Client: Which surface does this nanobody cover on its target, a RelE/ParE family toxin of a type II toxin-antitoxin system from Hyphomicrobiaceae?

The toxin sequence: MMRRDFALHPVARQDLVDAWLLVYRNDGEERADKLTARIEAFIRSLPEFPFIGRVHDQRRPGLRTCGVPGLDTATIVFRVAEERVTVLRIGYLGRNVASHIPEEAEAP

The starting nanobody: QVQLQESGGGLVQAGGSLRLSCAASGSTSSIRGVGWYRQAPGKEREFVAGILSSGGTLYADSVKGRFTISRDNDTVYLQMNSLKPEDTAVYYCAAAVPDPYDRTKLQDYWGQGTQVTVSS

Structure prediction before any mutation:
Amino acid sequence: MMRRDFALHPVARQDLVDAWLLVYRNDGEERADKLTARIEAFIRSLPEFPFIGRVHDQRRPGLRTCGVPGLDTATIVFRVAEERVTVLRIGYLGRNVASHIPEEAEAP
Amino acid sequence: QVQLQESGGGLVQAGGSLRLSCAASGSTSSIRGVGWYRQAPGKEREFVAGILSSGGTLYADSVKGRFTISRDNDTVYLQMNSLKPEDTAVYYCAAAVPDPYDRTKLQDYWGQGTQVTVSS
């Protein structure tokens, strides 16, 4: 029986900052805050539904992608492991984050 | 412990509707979310729809606009409209529940599944 917690990879944390900055520059602070709060709320719910989305790459077991509900412009790349769900990348407005997906530390 | 029982599956013609139920019993107050998943023969299990304890809902793109998830007390429903043959699968509900010995971790309790068959 899989028991999992949540982790956010430093690269994904930076992706979120970059998304905030992009929206801030184009649409101001209020919209940037609302965007990033929505993304953060969704990714923290991933442990509730770890099999949401689709398998991203069969060669990297557990790697999945999904969109953020109600936000067609955001894509989450995450890994489902026996003890952890880790968000690895957050793509916004078509940024190609799939070309570089960091390794997470091996599970114990 | 949480136990889940699905019901409401059956045979329906394309374009028809079914309503699935997922009745939870046991320590139900600890449930953080309930999801519906489906699996056709020879395919991987796929997420269909989910409802968080907060009331937030999530849908797979393939069912958005056709399926509606809802909750009434300890029973979660999946209303399935405009059914297509590709919706044919065993449908499972699953509840995400904190581990009583390490509440930073979630675990799943699964129902036994209910068959949905959509004929063309």

Consultant: It covers the toxin's N-terminal stretch, including charged R3, R4 and D5, and a patch where E48 sits beside hydrophobic F49, F51 and I52. The nanobody's CDR3 meets the former, while CDR2 and framework residues cover much of the latter. All structures and binding outcomes here are computed predictions, not measurements. Numbering is sequential along each chain.

Client: What does D102→N/D108→E in CDR3 do?

Consultant: Predicted affinity decreases, so the starting design remains the baseline. Position 102 has no stable toxin contact either way. E108 keeps the salt bridge to toxin R4 and adds packing on toxin M2, but the backbone of nanobody L106 loses a hydrogen bond to R4. Other contacts come and go without clearly explaining the decline.

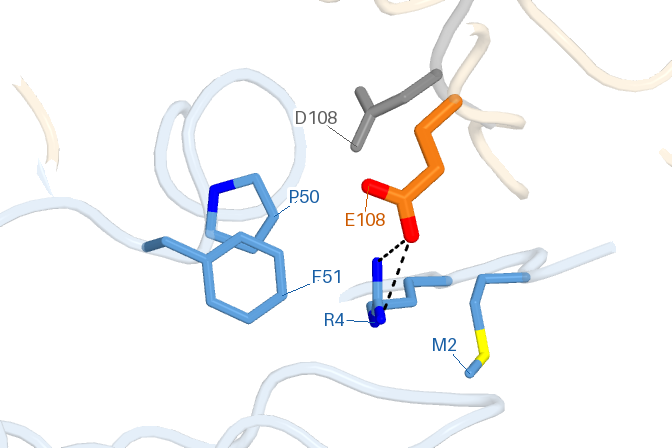
D108→E near toxin M2, R4, P50 and F51, with the old side chain gray, the new one orange and toxin residues blue. Only one of the repeated predictions is pictured each time, with dashes for its possible hydrogen bonds; the discussion ignores those that don't recur across predictions.

Client: And V34→W/G35→Y in CDR1?

Consultant: Predicted affinity falls sharply, and the mutant has no reliable modeled placement. Both original residues only graze toxin F49. Large aromatic rings may not fit there, though either change could be responsible.

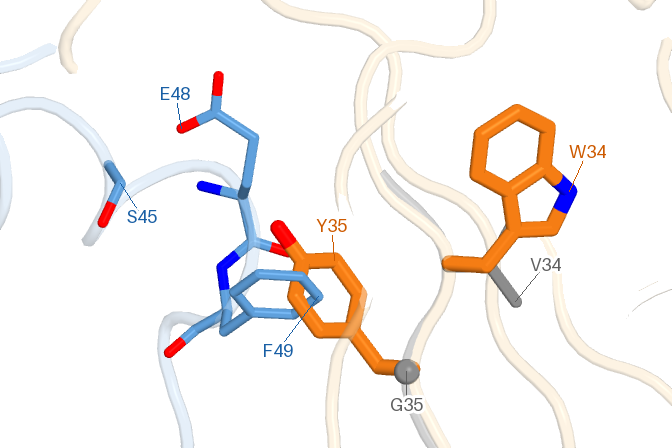
V34→W/G35→Y overlaid on the baseline pose, near toxin S45, E48 and F49.

Client: How does A96→S/Q107→E in CDR3 fare?

Consultant: The predicted effect is strongly negative. In the baseline, A96 rests against toxin E48 and Q107 against toxin M1. Serine adds polarity and glutamate adds charge, but the mutant's position is too uncertain for contacts to explain the loss.

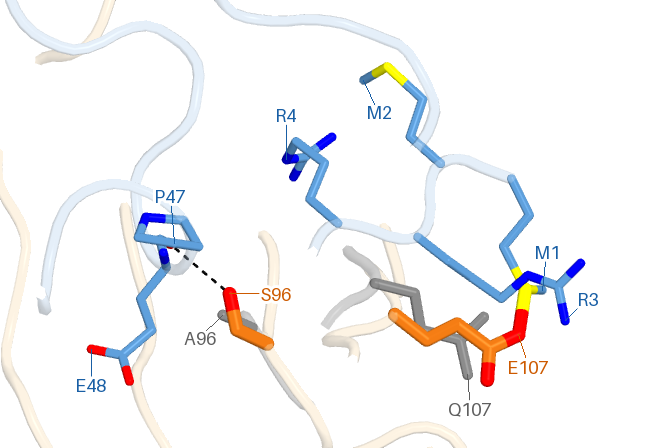
A96→S/Q107→E with toxin M1 through R4, P47 and E48.

Client: What about G50→S/L106→V?

Consultant: It is computed to be very unfavorable, with no dependable binding arrangement. G50 in CDR2 lightly touches toxin F49, while L106 in CDR3 pairs backbones with toxin R4 and lies against P47 and E48. Serine might crowd its site, or the shorter, beta-branched valine might fit poorly.

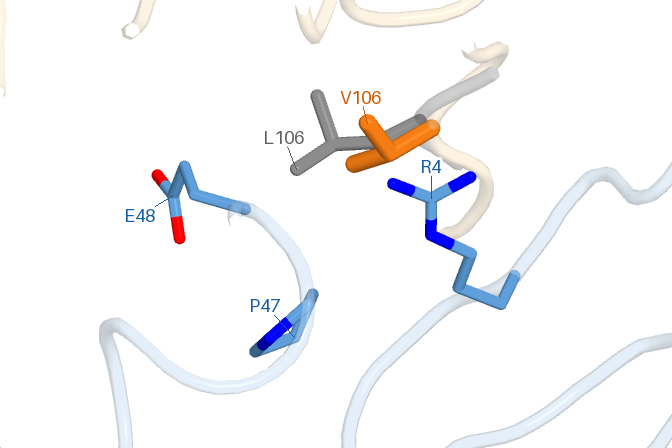
L106→V overlaid on the baseline pose, near toxin R4, P47 and E48.

Client: What happens with L52→R/D108→E?

Consultant: Predicted affinity increases, and this mutant becomes the baseline. In CDR2, leucine simply rests against toxin S45, E48 and F49. Arginine keeps the F49 packing, hydrogen-bonds to S45 and forms a salt bridge with E48.

E108 retains the bridge to toxin R4 and adds packing and a backbone hydrogen bond with toxin M2. Framework E44 and W110 gain contacts, while nanobody L58 and L106 lose some. Since D108→E also appears in an unfavorable mutant, arginine is the likelier contributor, but neither change is isolated.

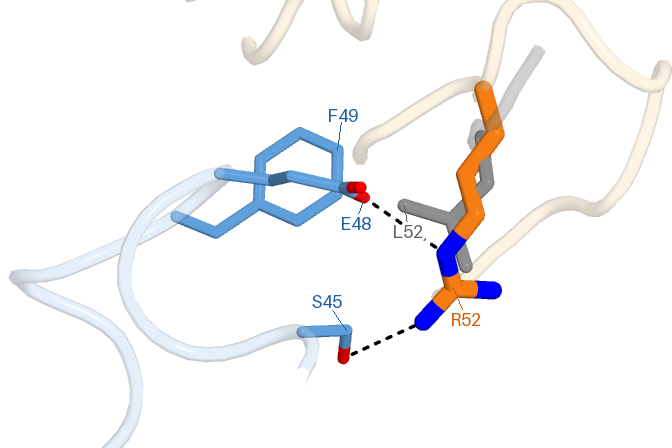
L52→R with toxin S45, E48 and F49.

Client: From there, what does A96→K/E108→K do?

Consultant: Predicted affinity falls steeply, and no convincing complex emerges. Lysine at 108 would put a positive charge by toxin R4, where glutamate forms a salt bridge. Lysine at 96 could complement toxin E48, but may be too long for the space alanine occupies.

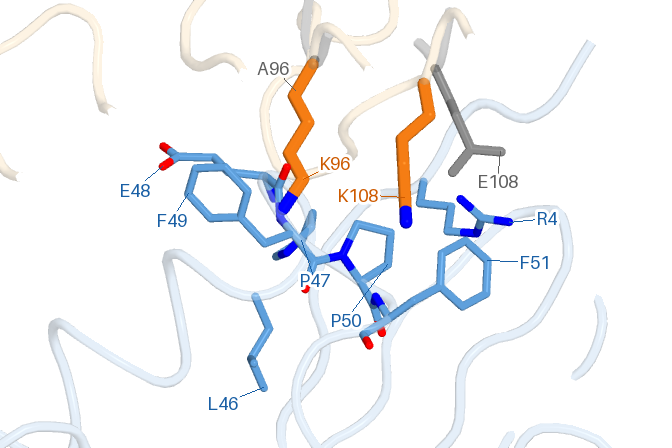
A96→K/E108→K overlaid on the baseline pose, near toxin R4 and L46 through F51.

Client: And G33→S/Q107→E?

Consultant: Predicted affinity rises, and both changes join the baseline. Where glycine in CDR1 only brushes toxin F49, serine packs against it and hydrogen-bonds to the backbone of toxin E48. Position 107 keeps its contact with toxin R3 but loses M1, and nanobody L58 leaves toxin P69. The new hydrogen bond may help, as may a negative charge near R3, though E107 forms no salt bridge.

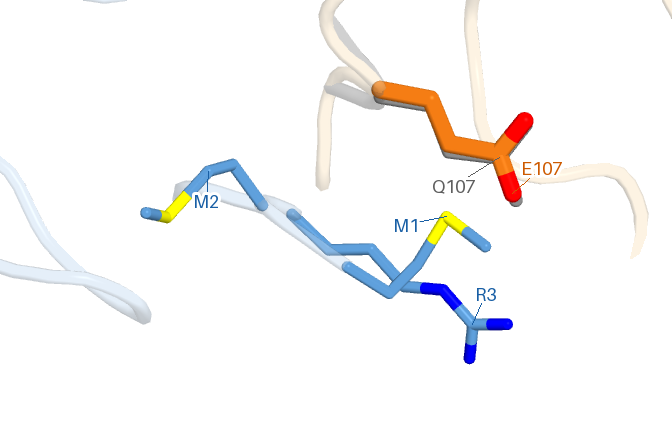
Q107→E with toxin M1, M2 and R3.

Client: How about G35→F/L106→I?

Consultant: The pair is computed to be highly unfavorable, leaving the nanobody's placement unresolved. Phenylalanine adds bulk where glycine just reaches toxin F49. Isoleucine stays hydrophobic, but branches beside the backbone that pairs with toxin R4. Either could spoil the fit.

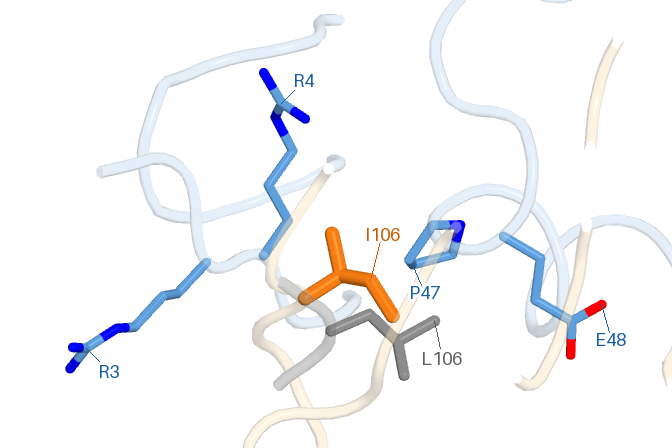
L106→I overlaid on the baseline pose, near toxin R3, R4, P47 and E48.

Client: What comes of L106→F/E108→G?

Consultant: Predicted affinity decreases greatly. Phenylalanine preserves leucine's contacts with toxin R4, P47 and E48. Glycine keeps the backbone bond to toxin M2, but loses the M2 packing and the R4 salt bridge. Nanobody K105 also loses its bridge to toxin D5 and its hydrogen bond to toxin E83. These losses plausibly outweigh gains elsewhere, including a bridge from framework E44 to toxin R64.

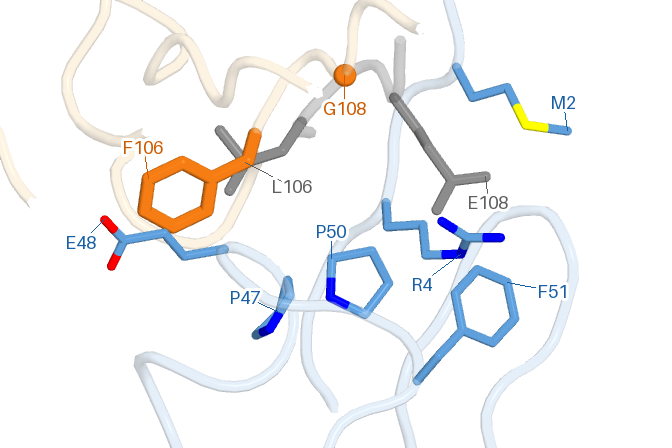
L106→F/E108→G with toxin M2, R4, P47, E48, P50 and F51.

Client: And R52→V/L106→Y?

Consultant: There is a large negative predicted effect, with no trustworthy bound structure. Valine cannot reproduce arginine's polar bonds to toxin S45 and E48, and tyrosine puts a larger, more polar group by toxin P47. Their shares of the loss are unknown.

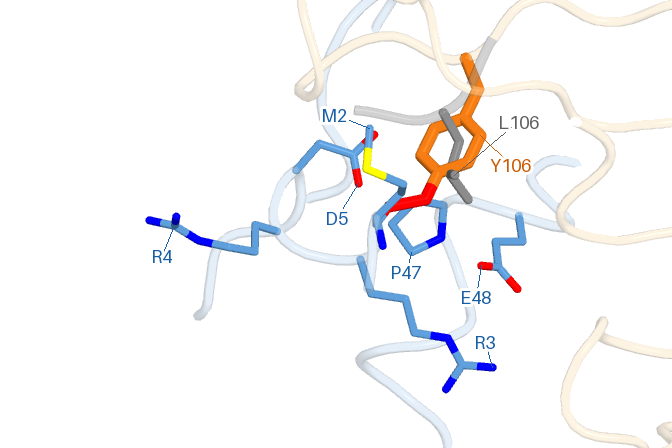
L106→Y with toxin M2 through D5, P47 and E48.

Client: What does S33→D/R52→G give?

Consultant: Predicted affinity falls far below the baseline's, and the binding geometry is uncertain. Both original residues bond to toxin E48 and lie against F49. Removing the positive arginine while adding a negative aspartate probably suits that acidic site poorly.

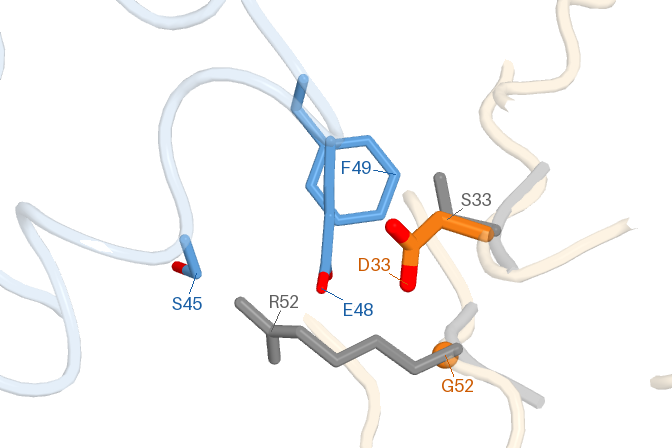
S33→D/R52→G overlaid on the baseline pose, near toxin S45, E48 and F49.

Client: How does G35→F/E107→Y compare?

Consultant: It is computed to be strongly unfavorable and cannot be placed reliably. Tyrosine removes the negative charge beside toxin R3, and phenylalanine again may crowd the space by toxin F49.

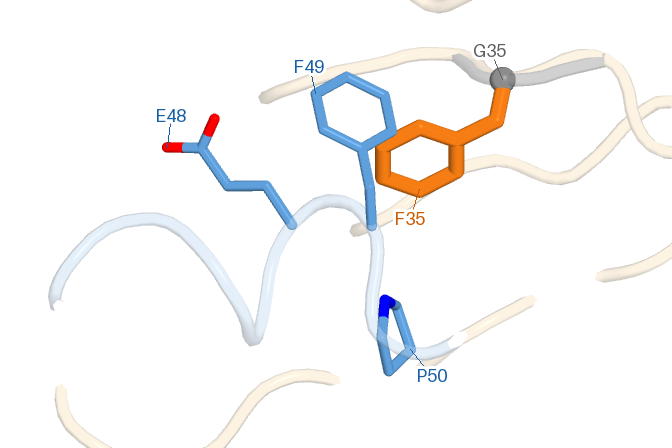
G35→F overlaid on the baseline pose, near toxin E48, F49 and P50.

Client: What about G35→D/D99→E?

Consultant: Predicted affinity decreases sharply, without a well-defined complex. Aspartate at 35 would bring charge next to hydrophobic toxin F49 and acidic E48. In CDR3, D99 forms a salt bridge with toxin R3; glutamate keeps the charge, but its extra length might disturb that pairing.

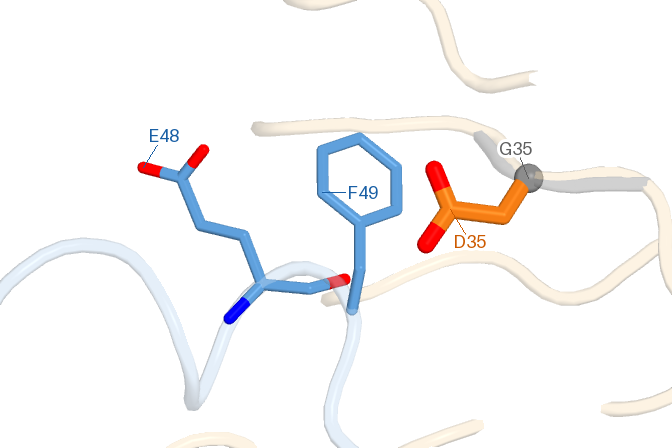
G35→D overlaid on the baseline pose, near toxin E48 and F49.

Client: And R32→K/G50→L?

Consultant: The predicted effect is markedly negative. Lysine in CDR1 keeps arginine's packing on toxin E48 and adds a salt bridge, while leucine presses against E48 and F49, where glycine makes little contact. However, nanobody S33 loses its hold on E48 and F49, and nanobody R52 loses its bond to toxin S45. The new contacts may be displacing more useful ones.

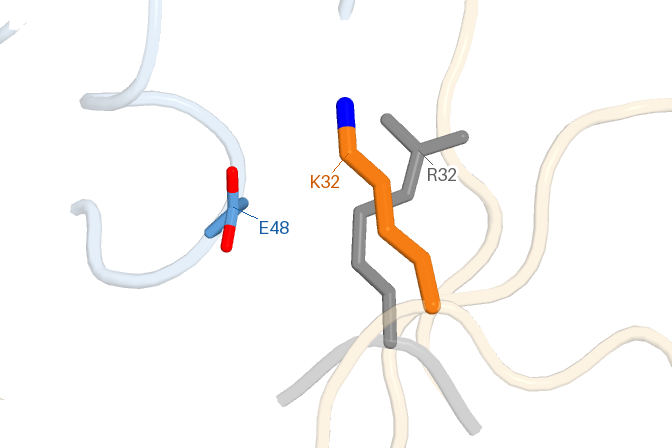
R32→K with toxin E48.

Client: What happens with G35→S/L106→P?

Consultant: Predicted affinity falls heavily, and no credible placement results. Proline lacks a backbone amide hydrogen and constrains the loop, so it could disrupt the pairing with toxin R4. Even serine might be too large beside toxin F49, but this mutant cannot establish that.

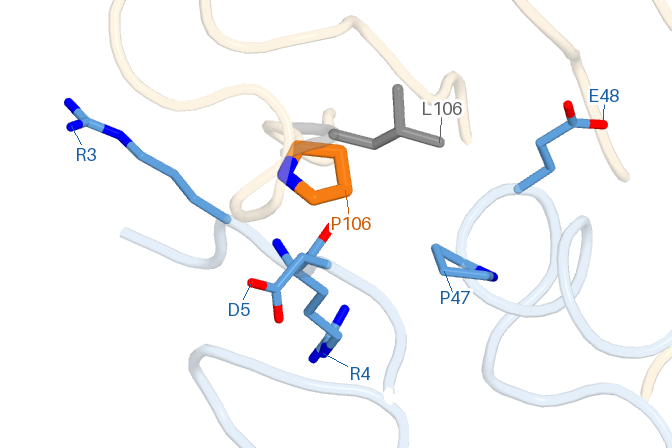
L106→P overlaid on the baseline pose, near toxin R3, R4, D5, P47 and E48.

Client: And K105→Y/L106→F?

Consultant: This is computed to be very unfavorable. Tyrosine still lies along toxin R3, R4 and D5, but loses lysine's salt bridges to toxin D5 and E83 and its bond to the E83 backbone. Phenylalanine retains leucine's contacts, while nanobody S33 loses its bond to the toxin E48 backbone. Lost charge is a plausible cause, although both mutants containing F106 fare badly.

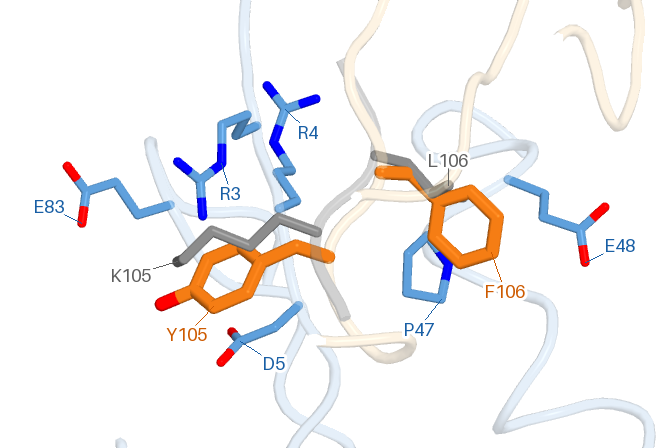
K105→Y/L106→F with toxin R3, R4, D5, P47, E48 and E83.

Client: Which design is best overall?

Consultant: The one carrying G33→S/L52→R/Q107→E/D108→E. Predicted affinity increases greatly over the start, and confidence in the modeled interface is moderate.

Its sequence: QVQLQESGGGLVQAGGSLRLSCAASGSTSSIRSVGWYRQAPGKEREFVAGIRSSGGTLYADSVKGRFTISRDNDTVYLQMNSLKPEDTAVYYCAAAVPDPYDRTKLEEYWGQGTQVTVSS

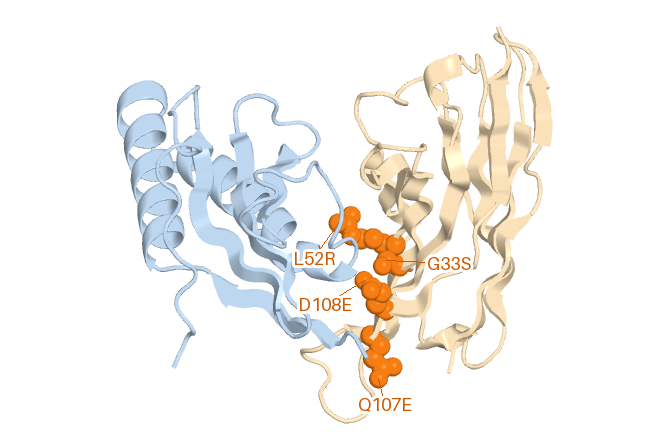
The final complex, with the toxin pale blue, the nanobody pale orange and side chains that differ from the start as orange spheres.

Client: So what does this toxin want from a binder?

Consultant: The predictions favor matched charges in CDR3: acidic D99 and E108 for toxin R3 and R4, and basic K105 for toxin D5 and E83. They also favor leucine at 106, pairing backbones with toxin R4. Around toxin S45 and E48, they prefer long, positive R52 and small, polar S33. Nanobody Y37, F47, L58 and W110 supply hydrophobic cover for toxin F49, F51 and I52, though no mutant probes them.

The predictions argue against removing or reversing those charges, replacing L106, or enlarging nanobody G35, G50 and A96. Because every change comes paired with another, each of these single-position preferences is an inference.